# Exploring a nanobody's interface with a FLYWCH-type domain

The target is a FLYWCH-type domain-containing protein from butterflies (Papilionoidea), possibly represented here by a single domain.

Target sequence: MNDDGEANFIPTRKGSMLLVHNGYAFRLKNKLAYGKKQWYCTSRMKTGCHVDVTTVIHRHQNIVNRVRNTHNHPPPGFYRRTDGSFKIV

Starting nanobody sequence: EVQLVESGGGLVQPGGSLRLSCAASGRISSFQFVAWFRQAPGQEREFVAGISWNGGLTIYADSVRGRFTNSRDNSKNTLYLQMNSLRAEDTAVYYCAADNGSDRSIGTRTSDFAYWGQGTLVTVSS

Here is the predicted structure of the unmutated complex.
Amino acid sequence: MNDDGEANFIPTRKGSMLLVHNGYAFRLKNKLAYGKKQWYCTSRMKTGCHVDVTTVIHRHQNIVNRVRNTHNHPPPGFYRRTDGSFKIV
Amino acid sequence: EVQLVESGGGLVQPGGSLRLSCAASGRISSFQFVAWFRQAPGQEREFVAGISWNGGLTIYADSVRGRFTNSRDNSKNTLYLQMNSLRAEDTAVYYCAADNGSDRSIGTRTSDFAYWGQGTLVTVSS
């Protein structure tokens, strides 16, 4: 993968997982064929950010395959609450 | 396997600053998450801050928000924790820890980390 392929996954307060790529957070939008997934930037509703990311399965791991569009906001901060959950500011 | 060595601890007055270093050696995956924990006397180790080895994800405990900054120097395989506006409650032994890098699901509990350094003492005295 020429886009570094880096992906990390963090839990939300409700137990769903977010994708983190290059300091930005993404929420799962679509599950596609063969383990491919499409993820939307978590700031879509707040700032109108239309960045999306596609992940594929490579050697049993989700890796970033494609990033579309450019963020219209800075990367958020990631903070750990005392209960172990994350917040994104 | 990964080996971690902390340094930079010391005595500082409230409001002061320190920079801790965590030198990493051995096999280090770009997907490894490396974190600082701290332990005050009589307390459990608590998560302070962490960074993925490739720098793509940085997480801070809410208690250090705005005061502590992680960074890394890939040429020296070293992570730094810049601690500003130090308070008496920051007094602890600070540990560097790394997960095994085989799972991209990030955890922040001590049980999520496979490799640990020996610790470096930070004392903030008024």
């Amino acid at each position: 993968m020429n886009d570094d392929g880096e992906a990390n996954f963090i839990p939300t307060r409700k137990g769903s997982m977010l994708l983190v790529h290059n300091g930005y957070a993404f929420r799962l939008k679509n599950k596609l064929a063969y383990g491919k997934k499409q993820w939307y930037c978590t700031s879509r509703m707040k700032t109108g950010c239309h960045v999306d990311v596609t992940t594929v399965i490579h050697r049993h791991q989700n890796i970033v395959n494609r990033v579309r569009n450019t963020h219209n906001h800075p990367p958020p901060g990631f903070y750990r609450r005392t209960d172990g959950s994350f917040k994104i500011v | 396997e990964v080996q971690l060595v902390e340094s930079g601890g010391g005595l500082v007055q409230p409001g002061g600053s320190l920079r801790l270093s965590c030198a990493a050696s051995g096999r280090i995956s770009s997907f490894q998450f490396v974190a600082w924990f701290r332990q005050a006397p009589g307390q459990e180790r608590e998560f302070v801050a962490g960074i993925s080895w490739n720098g793509g994800l940085t997480i801070y405990a809410d208690s250090v928000r705005g005061r502590f900054t992680n960074s890394r120097d890939n040429s020296k395989n070293t992570l730094y924790l810049q601690m500003n506006s130090l308070r008496a409650e920051d007094t602890a032994v600070y540990y560097c820890a790394a997960d095994n890098g085989s799972d991209r699901s990030i955890g922040t509990r001590t049980s999520d980390f496979a490799y640990w350094g020996q610790g470096t003492l930070v004392t903030v005295s008024s």

The target's site lies mostly on strands, including Asn8 to Pro11, Met17, Val20, Phe78 to Arg81, Phe86 and Lys87. Numbering is sequential along each chain, and residues below belong to the nanobody unless assigned to the target. Every complex is a computed model, and every binding outcome is a prediction drawn from it.

## Ser52Asn and Leu57Arg

Do Ser52Asn and Leu57Arg strengthen binding over the starting design, our baseline? No, predicted binding weakens greatly.

In CDR2, Ser52 only grazes target Asn8, while Leu57 rests against target Val20 and Phe78. The candidate has no reliable pose. Charged arginine probably suits that hydrophobic patch poorly, though the two mutations cannot be separated.

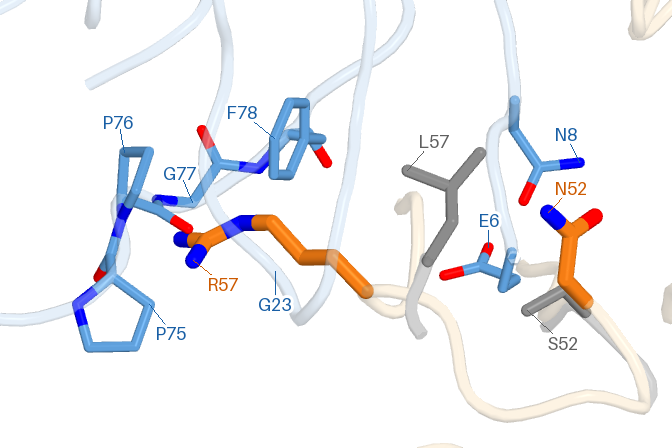
Leu57Arg and Ser52Asn are overlaid on the baseline pose near target Asn8 and Phe78, with old side chains gray, new ones orange and target residues blue. Here and below, any dashes link polar atoms that lie close in one sampled model; the text goes by what most predictions agree on, which may be fewer bonds.

## Asn54Tyr

Suppose Asn54Tyr is introduced: what happens to binding? It is predicted to weaken sharply.

CDR2's Asn54 lies at the fringe, just reaching target Glu6. With tyrosine, no dependable complex emerges. The ring may be too bulky, but so slight a contact does not explain the loss.

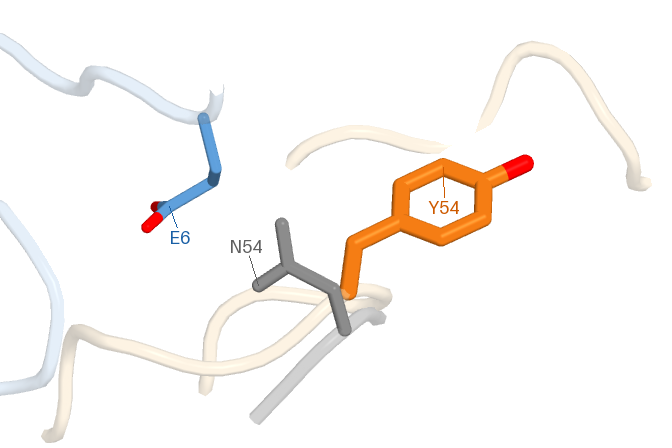
Asn54Tyr is overlaid on the baseline pose beside target Glu6.

## Leu57Ile, Ile106Phe and Thr108Ile

How should a candidate with Leu57Ile, Ile106Phe and Thr108Ile rank? Far below the baseline in predicted binding.

In CDR3, Ile106 lies against target Asn8 and Ile10 and pairs backbones with target Phe9. Thr108 hydrogen-bonds to target Arg80. Isoleucine removes the hydroxyl at 108 and shifts the side-chain branch at 57. Either could hurt, as could the new ring, but without a trustworthy pose the cause stays open.

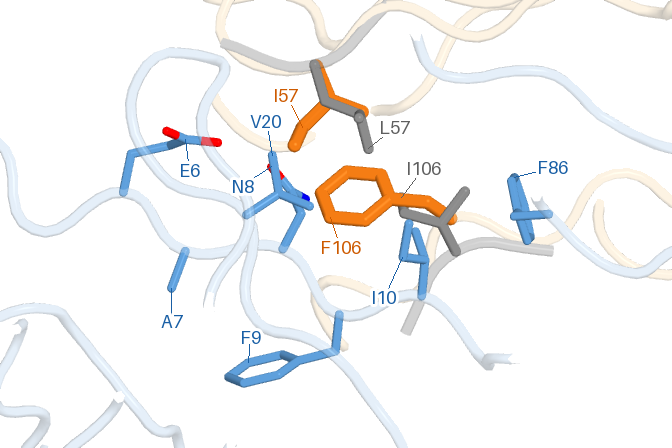
Ile106Phe and Leu57Ile are overlaid on the baseline pose near target Asn8, Phe9, Ile10 and Val20.

## Thr58Ile and Ser105Asn

Do Thr58Ile and Ser105Asn bring stronger binding? Yes, stronger binding is predicted, and both join the baseline.

Before and after, position 58 skims target Phe78, and position 105 skims target Phe9 and Met17. Elsewhere, packing against target Val89 and Phe86 diminishes. These contacts do not explain the gain.

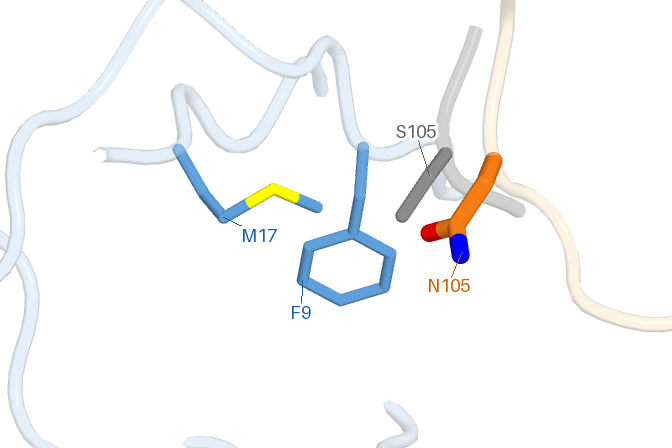
Ser105Asn is shown beside target Phe9 and Met17.

## Asn105Val

Suppose Asn105Val follows: how does binding respond? It is predicted to improve, and valine is carried forward.

Where asparagine hardly reaches the target, valine settles against target Pro11 and Met17. This mutation comes alone, so the credit is its own. A compact nonpolar side chain probably complements those nonpolar neighbors better than an amide does.

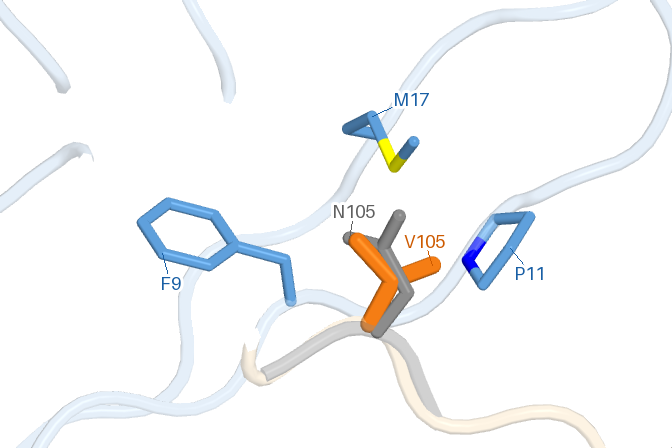
Asn105Val is shown with target Phe9, Pro11 and Met17.

## Ile59Arg, Ser102Ala and Ile106Glu

Where do Ile59Arg, Ser102Ala and Ile106Glu place the candidate? Far below the baseline in modeled binding.

Ile59 sits against target Phe78 and Phe86, Ile106 lies along target Asn8 and Phe9, and Ser102 merely brushes target Gln61. No convincing pose remains. Replacing two hydrophobic interface residues with charges is the likely problem, since charged groups are costly to remove from water.

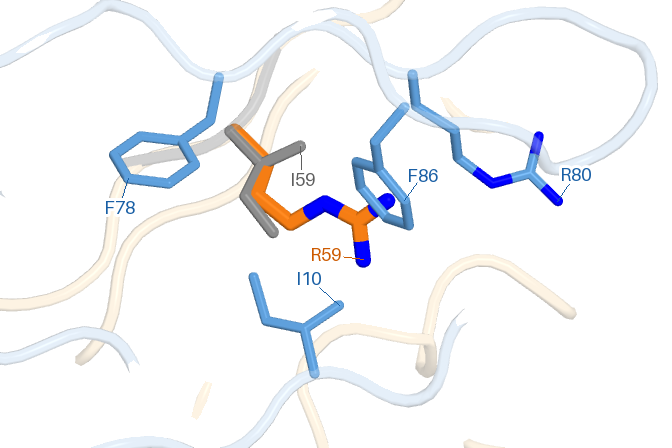
Ile59Arg is overlaid on the baseline pose among target Ile10, Phe78, Arg80 and Phe86.

## Asn54Arg, Ile58Thr and Ser102Thr

Do Asn54Arg, Ile58Thr and Ser102Thr tighten binding? No, predicted binding roughly matches the baseline, which stays.

Arg54 still touches target Glu6, but loses asparagine's hydrogen bond and forms no salt bridge. Position 58 remains peripheral, and Thr102 gains a backbone hydrogen bond with target Gln61. Packing increases at target Phe86 and decreases at target Ile10 and Pro11, so the changes may cancel.

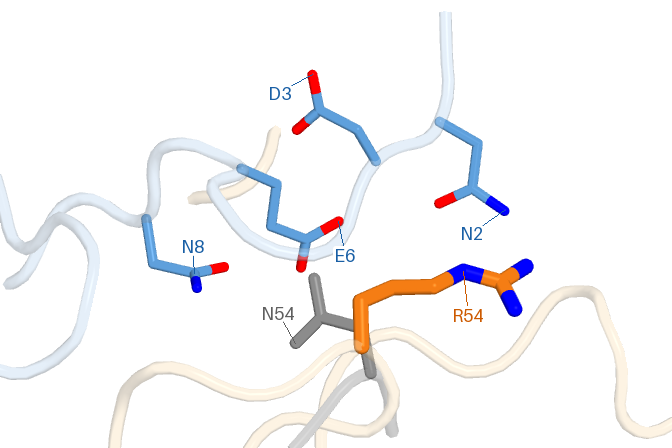
Asn54Arg is shown near target Asp3, Glu6 and Asn8.

## Leu57Thr and Asp103Gly

Suppose the nanobody takes Leu57Thr and Asp103Gly: what follows? Binding is expected to weaken.

Leu57 spans target Ile10, Val20 and Phe78. Smaller, polar threonine keeps only Val20 of these and hydrogen-bonds to target Asn8. Gly103 gives up faint contacts with target Phe9 and Gln61. Lost hydrophobic coverage is a plausible cause, although glycine may also loosen CDR3.

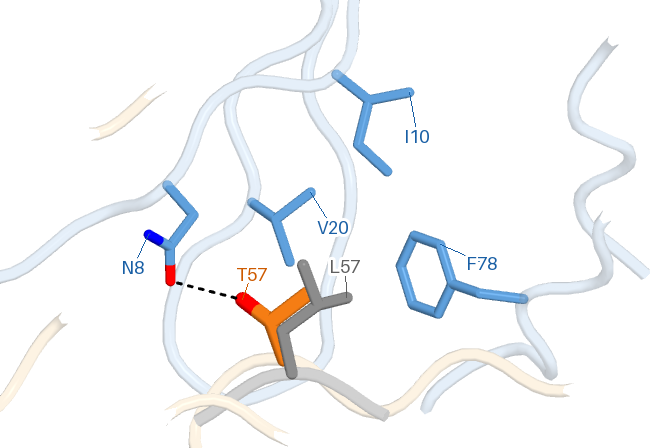
Leu57Thr is shown with target Asn8, Ile10, Val20 and Phe78.

## Ile59Leu, Ser102Thr and Thr108Phe

How does a candidate with Ile59Leu, Ser102Thr and Thr108Phe rank? Below the baseline in computed binding.

Leu59 retains contact with target Phe78 and Phe86, and Thr102 again bonds to target Gln61. Phe108 reaches target Phe86 but abandons target Arg80, hydrogen bond included. Leu57 and Val105 also lose target Ile10 and Pro11, respectively. Together, these losses may outweigh the new contacts.

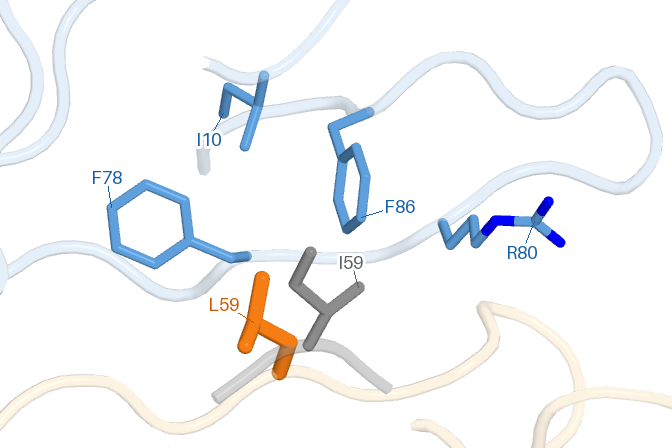
Ile59Leu is shown among target Ile10, Phe78, Arg80 and Phe86.

## Leu57Asn and Ile106Val

Do Leu57Asn and Ile106Val improve on the baseline? No, predicted binding falls steeply.

Asparagine brings a polar amide to leucine's patch of target Ile10, Val20 and Phe78, while valine shortens the side chain beside target Asn8. The candidate cannot be placed reliably. A preference for leucine at 57 would fit, though every replacement comes with other mutations.

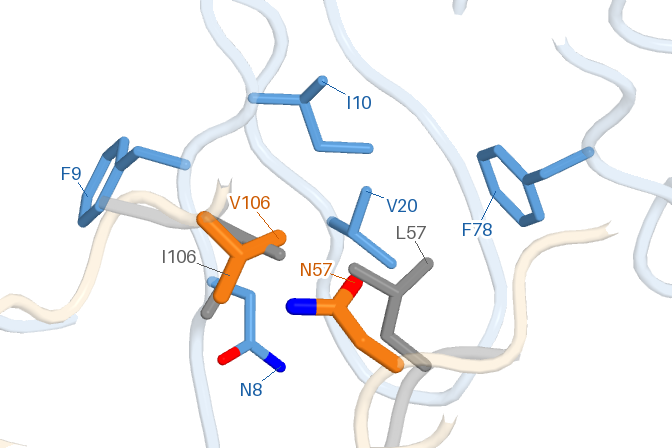
Leu57Asn and Ile106Val are overlaid on the baseline pose near target Asn8, Ile10, Val20 and Phe78.

## Asp103Glu and Arg104Lys

Suppose Asp103Glu and Arg104Lys are introduced: what becomes of binding? It is predicted to weaken.

Both charges are preserved, yet the contacts change. Arg104 hydrogen-bonds to target Asn8 and pairs backbones with target Phe9, whereas Lys104 only leans on target Gln61. Glu103 finds no lasting partner. Arginine's flat, hydrogen-bonding tip may help hold CDR3 along the target strand.

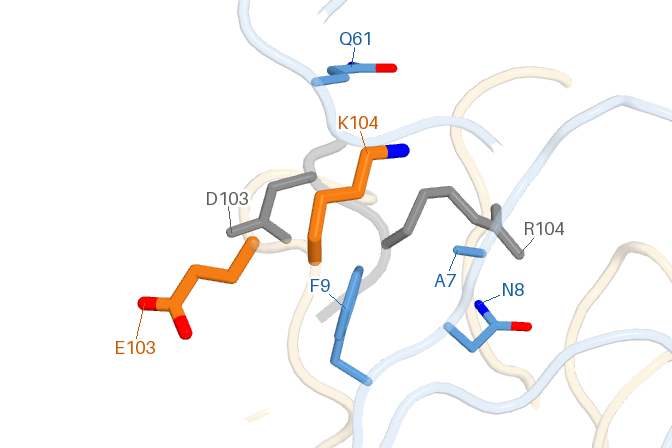
Arg104Lys and Asp103Glu are shown with target Asn8, Phe9 and Gln61.

## Asp103Leu, Ile106Leu and Thr108Phe

Where does a candidate with Asp103Leu, Ile106Leu and Thr108Phe stand? About level with the baseline in predicted binding, so it is not adopted.

Leu103 gains a backbone hydrogen bond with target Asn8, and Leu106 adds contact with target Ile10. Phe108 again trades target Arg80 for target Phe86, but now Gly107 makes a backbone hydrogen bond to that arginine, perhaps compensating.

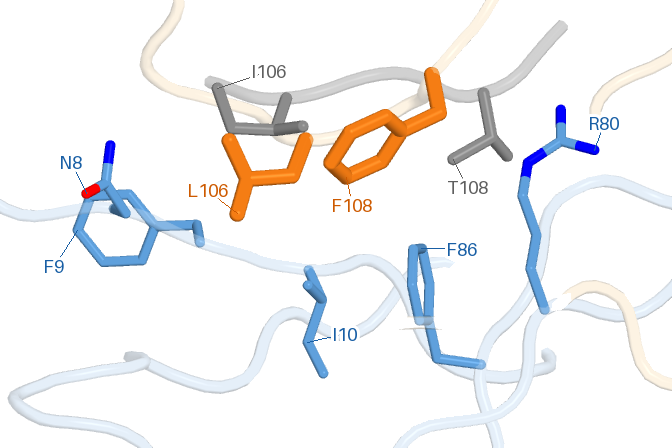
Ile106Leu and Thr108Phe are shown with target Asn8, Ile10, Arg80 and Phe86.

## Asn54Pro, Ile58Leu and Ile106Phe

Do Asn54Pro, Ile58Leu and Ile106Phe yield stronger binding? Yes, modeled binding strengthens, and all three enter the baseline.

Pro54 lets go of target Glu6, Leu58 stays marginal, and Phe106 keeps isoleucine's contacts with target Asn8 and Phe9. Ile59 shifts from target Phe78 to target Ile10, and Asp62 loses its salt bridge to target Lys87. The contacts leave the gain unexplained, though proline may stiffen CDR2. Phe106's presence here suggests that its earlier poor showing depended on the residues around it.

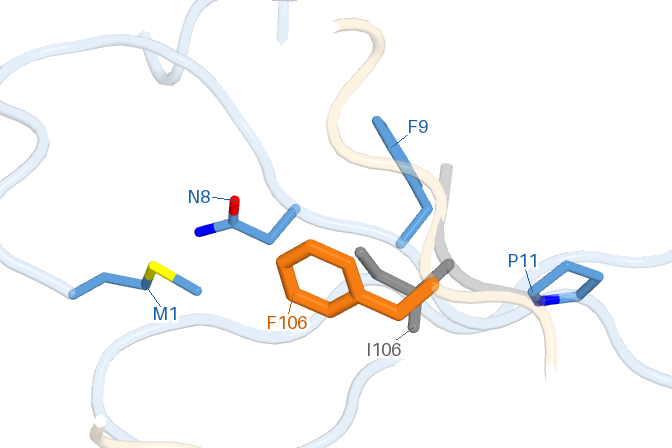
Ile106Phe is shown near target Met1, Asn8, Phe9 and Pro11.

## Ile59Leu and Val105Gly

Suppose Ile59Leu and Val105Gly are added: what happens? Binding is predicted to drop greatly.

Ile59 meets target Ile10 and Phe86, while Val105 covers target Pro11 and Met17. The candidate has no credible pose. Glycine removes the side chain that helped at 105 and adds flexibility, but Leu59 also appears in an earlier losing candidate and may contribute.

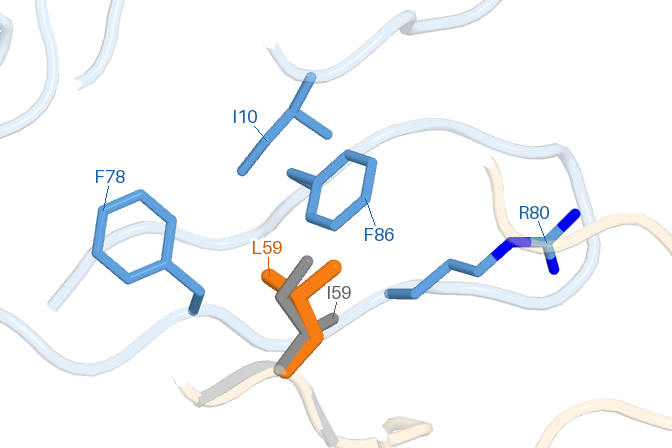
Ile59Leu is overlaid on the baseline pose near target Ile10, Phe78, Arg80 and Phe86.

## Leu58Thr, Val105Ala and Phe106Ile

How should a candidate with Leu58Thr, Val105Ala and Phe106Ile rank? Far below the baseline in predicted binding.

Ala105 loses valine's snug fit against target Pro11 and Met17, while position 58 still grazes target Phe78. The pose shifts, and Ile106 touches target Ile10 as Leu57 and Ile59 leave it. Alanine is probably too small, though the two reversions may share responsibility.

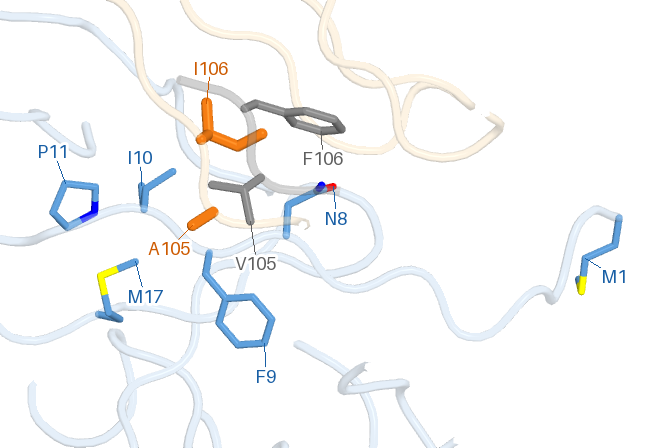
Phe106Ile and Val105Ala are shown with target Phe9, Ile10, Pro11 and Met17.

## Phe106Leu and Thr108Ser

Do Phe106Leu and Thr108Ser strengthen binding? No, computed binding weakens.

Both positions keep their partners, including the hydrogen bond to target Arg80. Leu106 adds target Ile10, but Leu57 and Ile59 again lose it. That exchange may be unfavorable, although gains elsewhere leave the explanation uncertain.

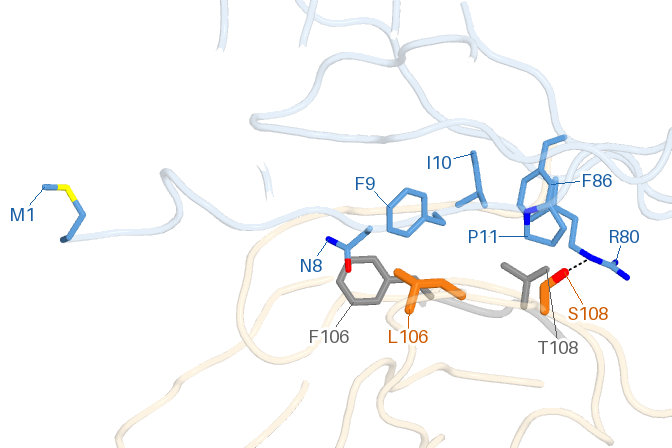
Phe106Leu and Thr108Ser are shown with target Asn8, Phe9, Ile10 and Arg80.

## The resulting design

The best design carries Asn54Pro, Thr58Leu, Ser105Val and Ile106Phe, and its predicted binding is far better than the starting nanobody's.

Final sequence: EVQLVESGGGLVQPGGSLRLSCAASGRISSFQFVAWFRQAPGQEREFVAGISWPGGLLIYADSVRGRFTNSRDNSKNTLYLQMNSLRAEDTAVYYCAADNGSDRVFGTRTSDFAYWGQGTLVTVSS

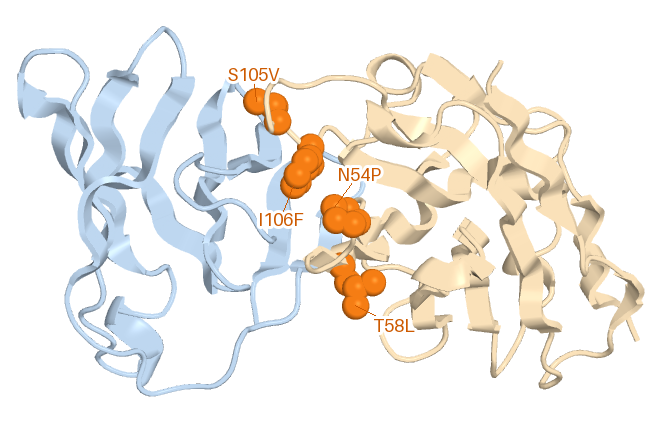
The final complex shows the target in pale blue and the nanobody in pale orange, with side chains that differ from the start as orange spheres.

## What this target wants

The predictions favor backbone pairing on two target strands: Arg104 and Phe106 with target Phe9, and framework Tyr60 and Asp62 with the target's Phe78 to Arg80 stretch.

They also favor well-fitted hydrophobic side chains: leucine at 57 against target Ile10, Val20 and Phe78, isoleucine at 59 against target Ile10 and Phe86, and valine at 105 against target Pro11 and Met17. Only valine's benefit is isolated, while Pro54, Leu58 and Phe106 succeed as a group. Arginine at 104 and threonine at 108 appear worth keeping for their hydrogen bonds to target Asn8 and Arg80.

The predictions disfavor tyrosine at 54 and, with less certainty because the mutations come in combination, polar residues at 57, charges at 59 or 106, lysine at 104, and glycine or alanine at 105.